Side-chain changes in a minibinder against a ParE-like toxin domain

The target was a bacterial ParE-like toxin domain-containing protein.

Target sequence: MNYRLRSYTLPSFWDAYRRLPERVKQQARESYEYFLSDPRHPSLDFKRVGQRRPVYSVRVNIDYRALGVLDSGEIVWFWIGPHDEYDRLLRRN

Starting binder sequence: MEFYITGEAGKVFVRSEDGKIFLKAENGSTIFITYKTADVNVEYSKVKDEESEENNTYLLLAALYAVSKIVEDEEIKREIILKLIQELA

A model of the two together, with the target as the first chain:
């Protein structure tokens, strides 16, 4: 199988990543490995969550999510964090 | 300080000085951030059409990059980043 999806991380992702509990950091690394192997891996729940822009989410565990923008075969991860912050970020005021 | 962030979606002009960051995309959309005053403020002025959505998205990603490199205060940086993410999502 020939995968063409390139994965990038912004500094904003790493700023958020550094604040994670160490156990969640390890789970995030495992999720990333799954994503590189197969973005459709069922544990990832990789799906579009942005209505206006192609923002996608993956599930790190029950309490944590990561967000990226998918464009032209490339994904740029810009945030990772707790589910309640994820809900607030996706809600418009 | 002035520079460009360049990618496949085009380039973004960045000016940073004295608690202010200004970004401008090629399509005319802008982000203006002030953060050394009483409140952090993010003003996003976007050109609205279907051909501009890629440039508008890239402008927001460039802002996330620029803020992470320019802003040293971790709490202020986080506040700006979260405001930008709300515009992106």
């Amino acid at each position: 199988m020939n995968y063409r999806l390139r994965s990038y991380t912004l500094p904003s992702f790493w700023d958020a990543y550094r604040r994670l509990p160490e156990r969640v950091k390890q789970q995030a690394r495992e999720s990333y490995e799954y994503f590189l192997s197969d973005p459709r891996h069922p544990s990832l729940d990789f799906k579009r969550v942005g209505q206006r822009r192609p923002v996608y989410s993956v599930r790190v565990n029950i309490d944590y999510r990561a967000l990226g923008v998918l464009d032209s075969g490339e994904i740029v991860w810009f945030w990772i964090g707790p589910h309640d912050e994820y809900d607030r970020l996706l809600r418009r005021n | 300080m002035e520079f460009y962030i360049t990618g496949e979606a085009g380039k973004v002009f960045v000016r940073s000085e004295d608690g202010k960051i200004f970004l401008k995309a090629e399509n005319g959309s802008t982000i203006f951030i002030t953060y050394k005053t009483a409140d952090v403020n993010v003003e996003y002025s976007k050109v609205k059409d279907e051909e501009s959505e890629e440039n508008n998205t890239y402008l927001l990603l460039a802002a996330l990059y620029a803020v992470s490199k320019i802003v040293e205060d971790e709490e202020i940086k986080r506040e700006i980043i979260l405001k930008l993410i709300q515009e992106l999502a």

Every structure and every binding outcome described here was predicted by computation, and none was measured.

The first step put Y65A/A89Q into the starting binder, and the pair appeared to leave predicted affinity far lower. Binder Y65, in the first helix, had rested against target P11, while the terminal A89 had only grazed target V55, L89, L90 and R92. The mutant could not be placed reliably on the target, and the effects of the two mutations could not be separated. The start remained the incumbent, the best design so far.

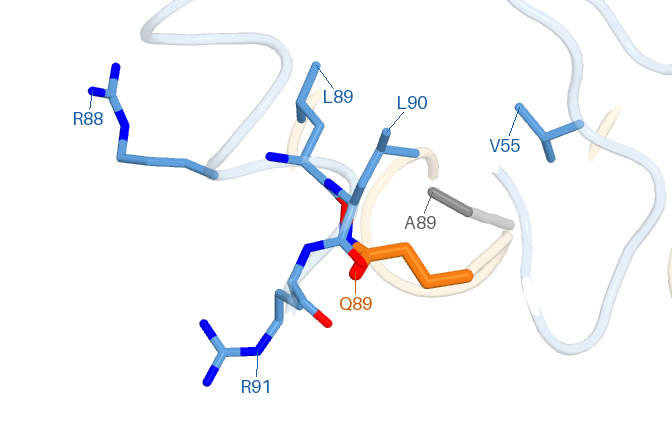
A89Q is shown near target V55, L89 and L90, with the old side chain gray, the new one orange and the target's residues blue. The close-ups each come from a single predicted structure, whose polar contacts are dashed; the text follows the consensus of the predictions, so the two can differ.

Within the binder's second helix, K77Y decreased predicted affinity. The lysine had formed a salt bridge with target D15, which an uncharged tyrosine cannot replace. That loss was a plausible cause, although the mutant gave no dependable complex to inspect.

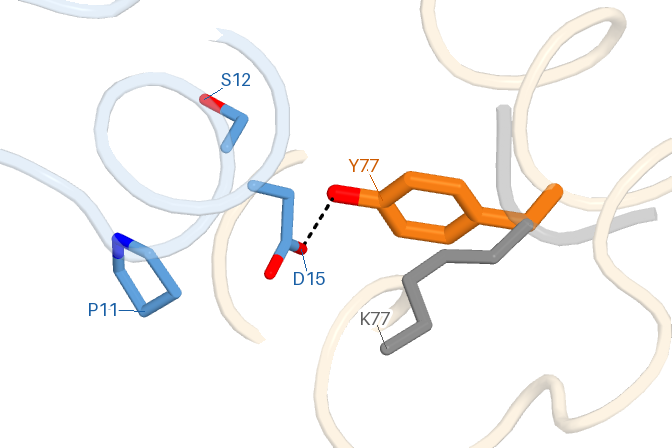
K77Y is shown with target P11, S12 and D15.

After L60Q, the binder showed a computed loss in affinity relative to the incumbent. This first-helix leucine had merely brushed target R53, and the mutant's placement was uncertain. So faint a contact did not explain the loss.

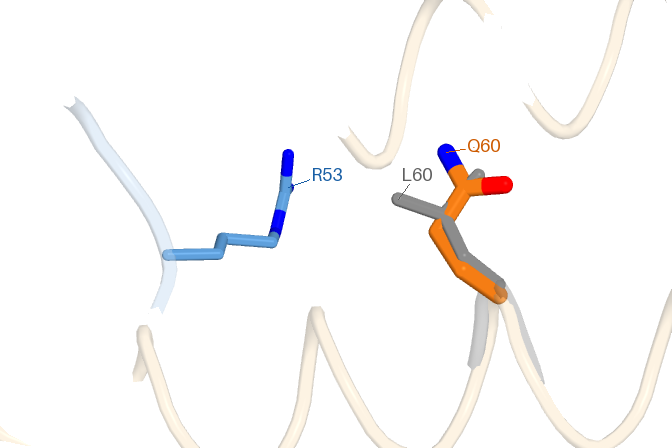
L60Q is shown beside target R53.

The prediction for A89L was improved binding. Where alanine had hardly reached the target, leucine packed against target V55, L89 and L90, and its backbone hydrogen-bonded to target N93. Binder Q86 lost its contact with target L89. The larger nonpolar side chain probably helped by covering a hydrophobic patch, and this design became the incumbent.

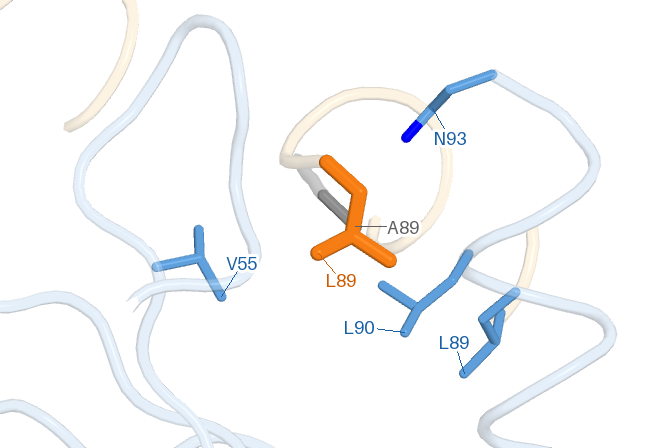
A89L is shown with target V55, L89, L90 and N93.

The mutant E54Y/L61G was predicted to be strongly affinity-reducing. In the first helix, binder E54 had sat near the similarly charged target D71, and binder L61 had lain against target L10 and V69. No reliable binding arrangement emerged. Glycine removes nonpolar bulk and tends to destabilize helices, making L61G a reasonable suspect, but neither mutation was tested alone.

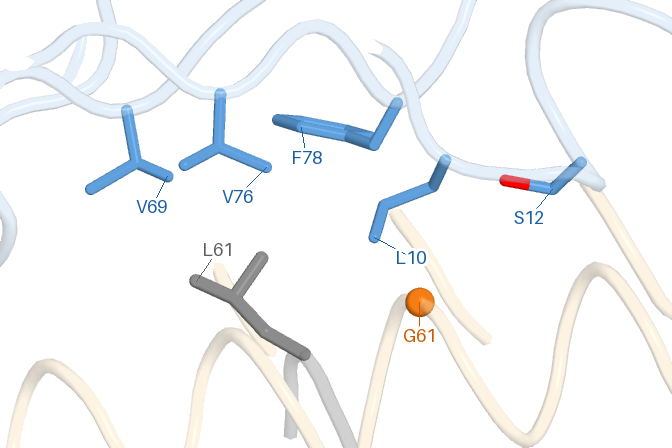
L61G is shown with target L10, S12, V69, V76 and F78.

L60G seemed to leave predicted affinity about where it was. Glycine made no lasting contact in place of leucine's light touch on target R53. Elsewhere, binder E53 lost a salt bridge to target R53, binder Q86 regained target L89, and binder L89 formed a backbone hydrogen bond with target Q51. The leucine thus looked dispensable here, suggesting that the earlier L60Q loss owed more to adding glutamine than to removing leucine. The incumbent kept L60.

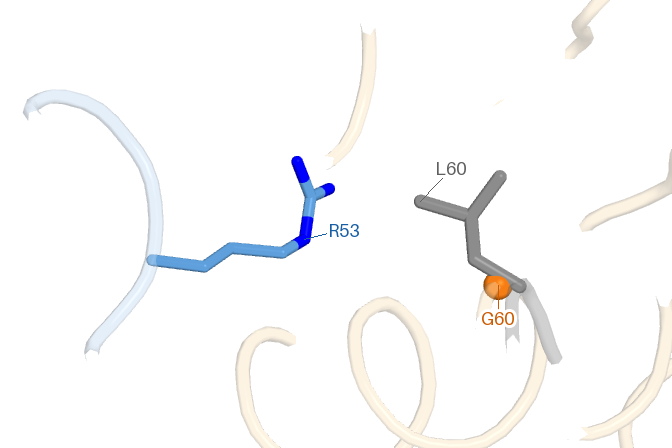
L60G is shown beside target R53.

Together, E54R/Q86K greatly increased the binder's predicted affinity. At binder position 54, an acid near target D71 gave way to an arginine that lay against it and formed a salt bridge. In the second helix, Q86 had touched target R92, whereas K86 contacted target L89 and hydrogen-bonded to the backbone of target R88, L89 and R91. Binder Y58 gained packing and a hydrogen bond with target D71, and binder L89 gained a backbone bond to target Q51, while binder T57 lost its hydrogen bond to target R53.

Both mutations made chemical sense: one turned repulsion into attraction, and the other put a positive charge by the exposed carbonyls at the end of a target helix. Their separate contributions were unknown, and both were carried forward.

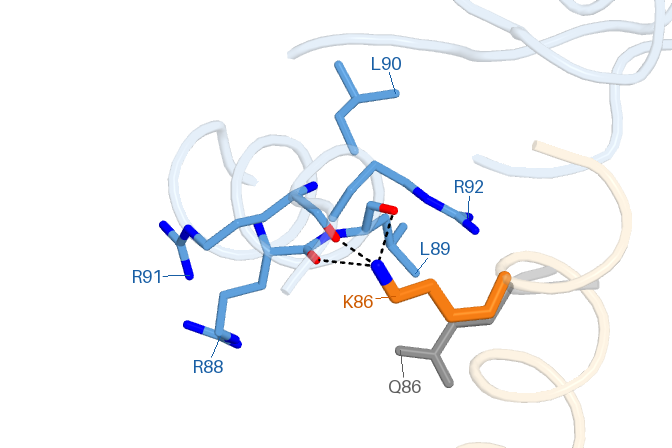
Q86K is shown with target R88, L89, L90, R91 and R92.

After S68N, modelled affinity fell below the incumbent's. The first-helix serine had touched target P11 and hydrogen-bonded to both target D15 and the backbone of target S12. Asparagine kept the P11 and D15 contacts but lost the backbone bond, suggesting a site better fitted to a small hydroxyl group. Binder Y44 also lost its hydrogen bond to target R53, and binder Y58 its packing against target D71.

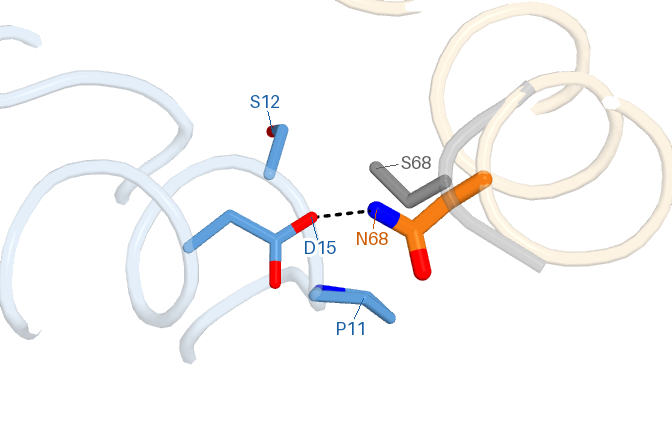
S68N is shown with target P11, S12 and D15.

For R78K, the prediction was essentially unaltered binding. Lysine preserved the salt bridge from the second helix to target E85 and remained near the positive target R19, though no longer near target R88. One base apparently stood in for the other, and the incumbent retained arginine.

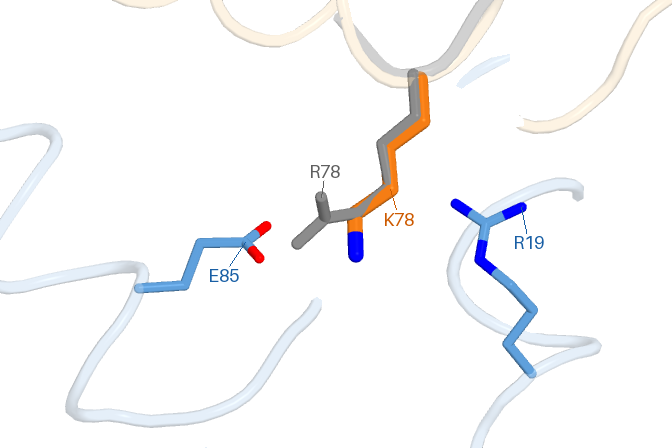
R78K is shown with target R19 and E85.

R54N/S68Y was classed by the computation as strongly affinity-reducing. Binder N54 scarcely reached target D71, so the salt bridge disappeared, and binder Y68 touched target P11 without serine's hydrogen bonds. Binder Y58 also let go of target D71, and binder K77 lost its bridge to target D15, although binder T57 recovered its bond to target R53. Disrupting polar contacts at both ends of the first helix probably accounted for the size of the loss.

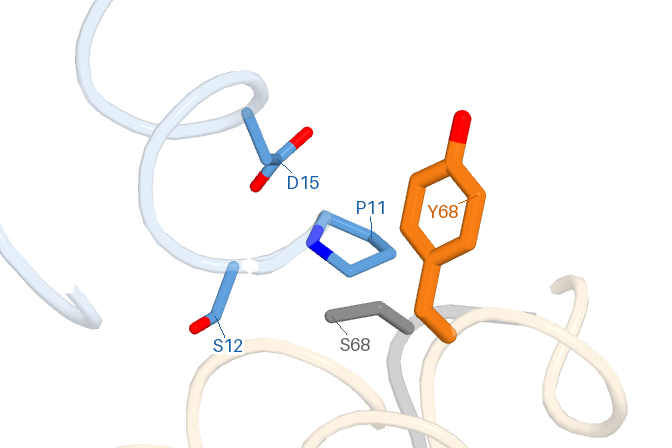
S68Y is shown with target P11, S12 and D15.

K86Q/L89D appeared to leave predicted affinity much lower. The pair removed both the lysine that bonded to the target backbone and the leucine that covered target V55, L89 and L90. No trustworthy complex was obtained. A charged aspartate would suit that nonpolar patch poorly, but its share of the damage was not isolated.

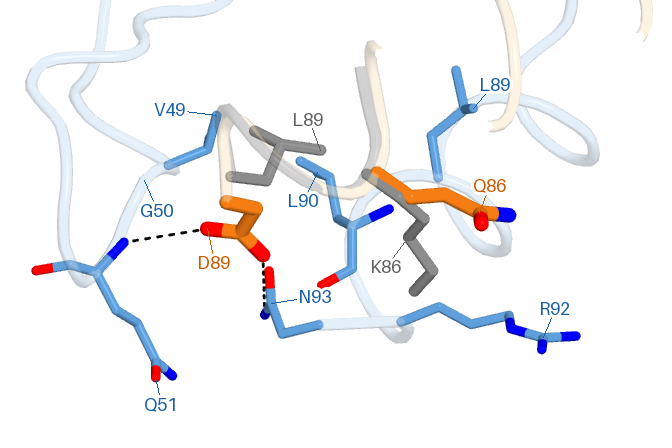
K86Q/L89D is shown with target residues including Q51, L89, L90 and R92.

In the binder's fourth strand, T34D increased predicted affinity. Neither threonine nor aspartate made persistent contact with the target. Elsewhere, binder Y44 gained packing against target R53, and binder K46 was no longer close to that positive residue. The benefit may have been indirect, since contacts at the mutated position did not explain it. T34D joined the incumbent.

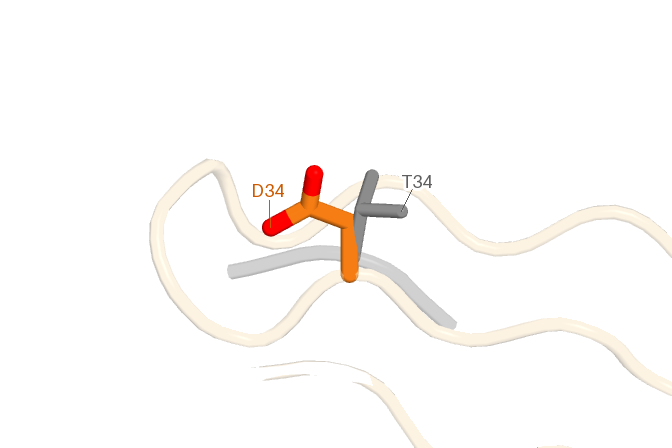
T34D is shown with no target residue near enough to be drawn.

After Y65I, predicted affinity was roughly level with the incumbent's. Isoleucine leaned on target L10 where tyrosine had leaned on target P11. Binder L61 lost contact with target V76 and binder K69 with target P11, while the backbone of binder L89 gained a hydrogen bond to target R92. One nonpolar contact seemingly substituted for another, and Y65 stayed.

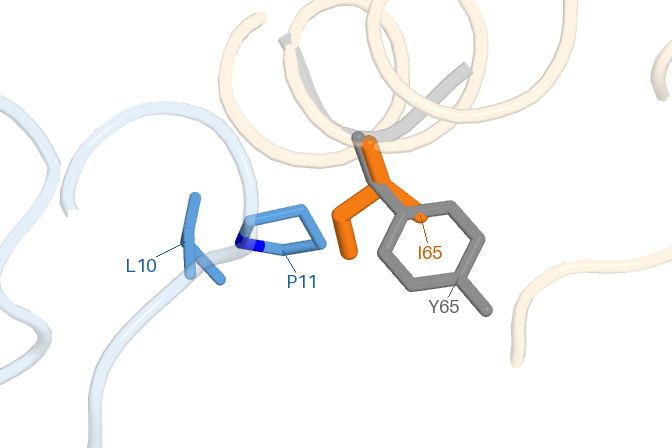
Y65I is shown with target L10 and P11.

Modelling of E8P indicated improved binding. The glutamate, in a binder loop, had been close to the negative target E74. Proline only skimmed target D71 and E74, and binder L61 gained contact with target F78. Relief of charge repulsion was a likely explanation, though a stiffer loop could also have contributed. E8P was carried forward.

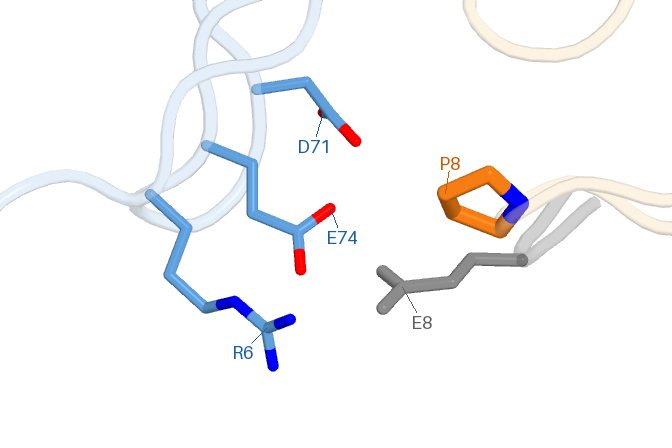
E8P is shown with target R6, D71 and E74.

The mutant E87Q was predicted to be about affinity-neutral. This second-helix position lost its salt bridge to target R52 but kept the hydrogen bond from its backbone to target R53. The bridge apparently added little, as often happens where water competes for charged groups. The incumbent was unchanged.

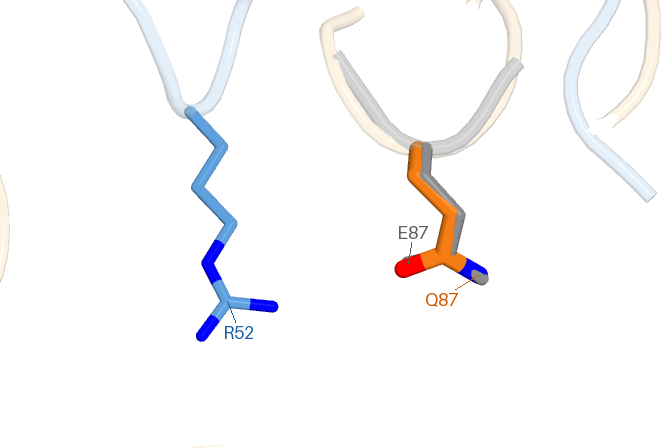
E87Q is shown beside target R52.

R54W/I85L seemed to leave computed affinity far lower. Binder W54 lay against target P54 and D71 but could form no salt bridge. Binder L85, in the second helix, touched target F78, W79 and L89 just as isoleucine had. Nearby, however, binder L82 lost contact with target L89, binder E87 its bridge to target R52, and binder L89 its backbone bond to target Q51. The missing charge, a shifted second helix or both could have been responsible.

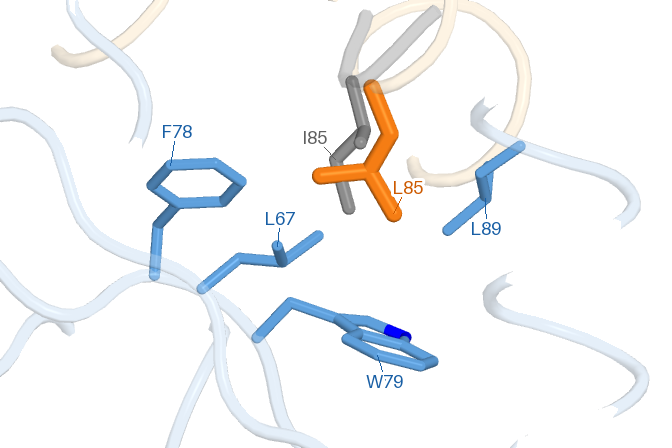
I85L is shown with target L67, F78, W79 and L89.

R78W did not appreciably alter the binder's predicted affinity. Tryptophan gave up the salt bridge to target E85, removed a positive charge from beside target R19, and spread across target D15, A16 and R19. These effects may have cancelled, and R78 was again retained.

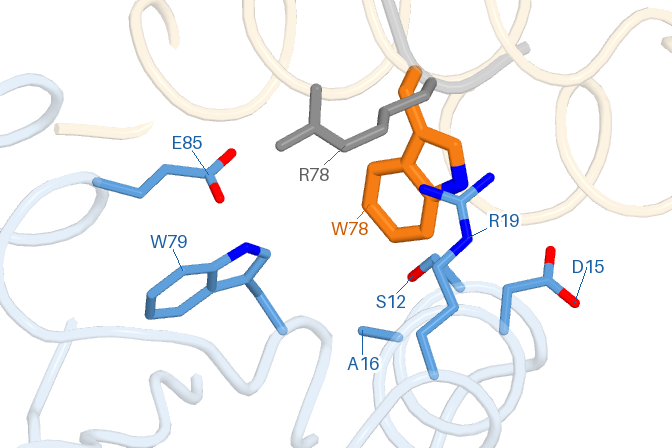
R78W is shown with target residues including D15, A16, R19 and E85.

After Y58K/L88Q, the binder showed a large predicted loss in affinity. In the first helix, K58 formed a salt bridge with target D71, but binder R54 lost its own hold on that residue. In the second, Q88 abandoned leucine's contact with target F78, lying instead against target R53 and making backbone bonds with target R52 and R53. Among other shifts, binder Y44 lost its hydrogen bond to target R53. The new contacts apparently did not repay those displaced, although neither mutation could be blamed alone.

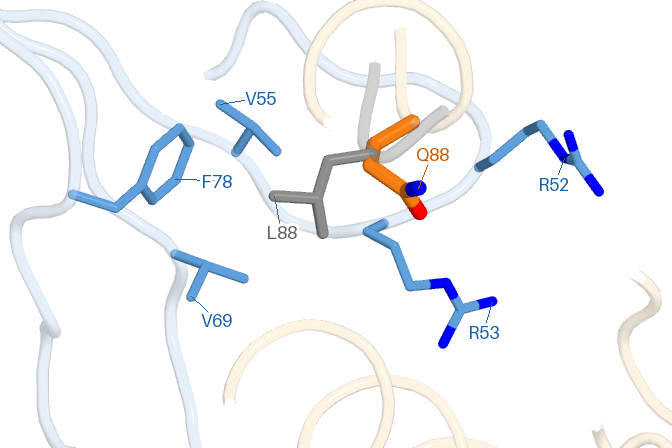
L88Q is shown with target R52, R53, V55, V69 and F78.

The prediction for L60Q/L64Y was impaired binding. Binder L60 by now rested against target R53, and glutamine lost that contact. Binder Y64, also in the first helix, kept leucine's partners, target L10 and F78. Despite some added packing by the second helix, binder Y44 lost its hydrogen bond to target R53, binder T57 and R54 lost packing, and binder E74 approached the negative target D15. Since L60Q alone had been unfavorable in the starting design, this step could not establish that L64Y was harmful.

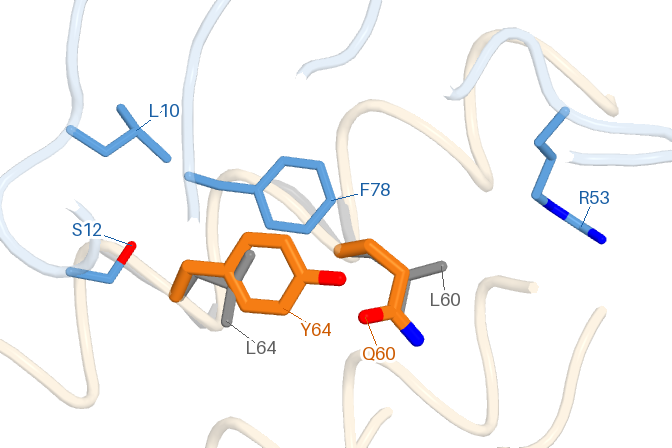
L60Q/L64Y is shown with target L10, S12, R53 and F78.

The best design overall carried E8P/T34D/E54R/Q86K/A89L. Its predicted binding was far better than that of the start, and its interface was modelled with confidence.

Final binder sequence: MEFYITGPAGKVFVRSEDGKIFLKAENGSTIFIDYKTADVNVEYSKVKDEESERNNTYLLLAALYAVSKIVEDEEIKREIILKLIKELL

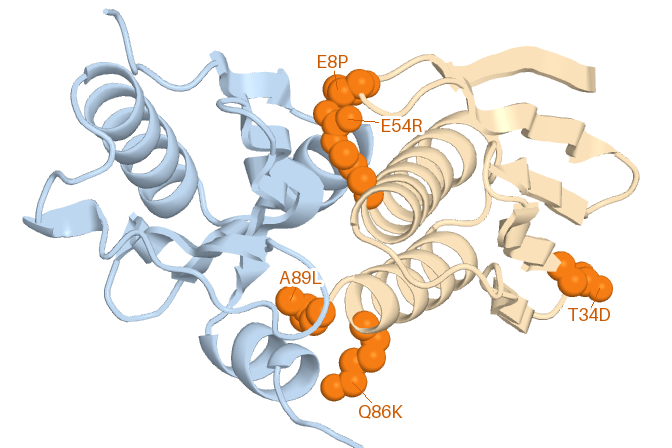
The whole final complex is shown with the target pale blue, the binder pale orange and the side chains that differ from the start as orange spheres.

Taken together, the predictions favored two binder helices presenting a nonpolar face. Binder L61 and L64 met target L10 and F78, binder I85 and L88 gathered around target F78, and a leucine at binder position 89 covered target V55, L89 and L90. Only that terminal leucine had its benefit isolated, and support for the others came from their contacts and from paired mutations.

Around this face, the predictions favored matched polar groups on the binder: R54 and Y58 at target D71, K77 at target D15, K86 at the backbone of target R88, L89 and R91, and a small serine at position 68 bonding to target S12 and D15. Away from the main contacts, they preferred proline to glutamate at binder position 8 and aspartate to threonine at 34. The binder tolerated glycine at 60, isoleucine at 65, lysine or tryptophan at 78 and glutamine at 87, without gain.

The predictions argued against acids facing target D71 or E74, larger side chains at binder position 68, glutamine at 60 and removal of the charge at 77. With less certainty about the individual positions, they also argued against shrinking the binder's central nonpolar side chains or making them polar.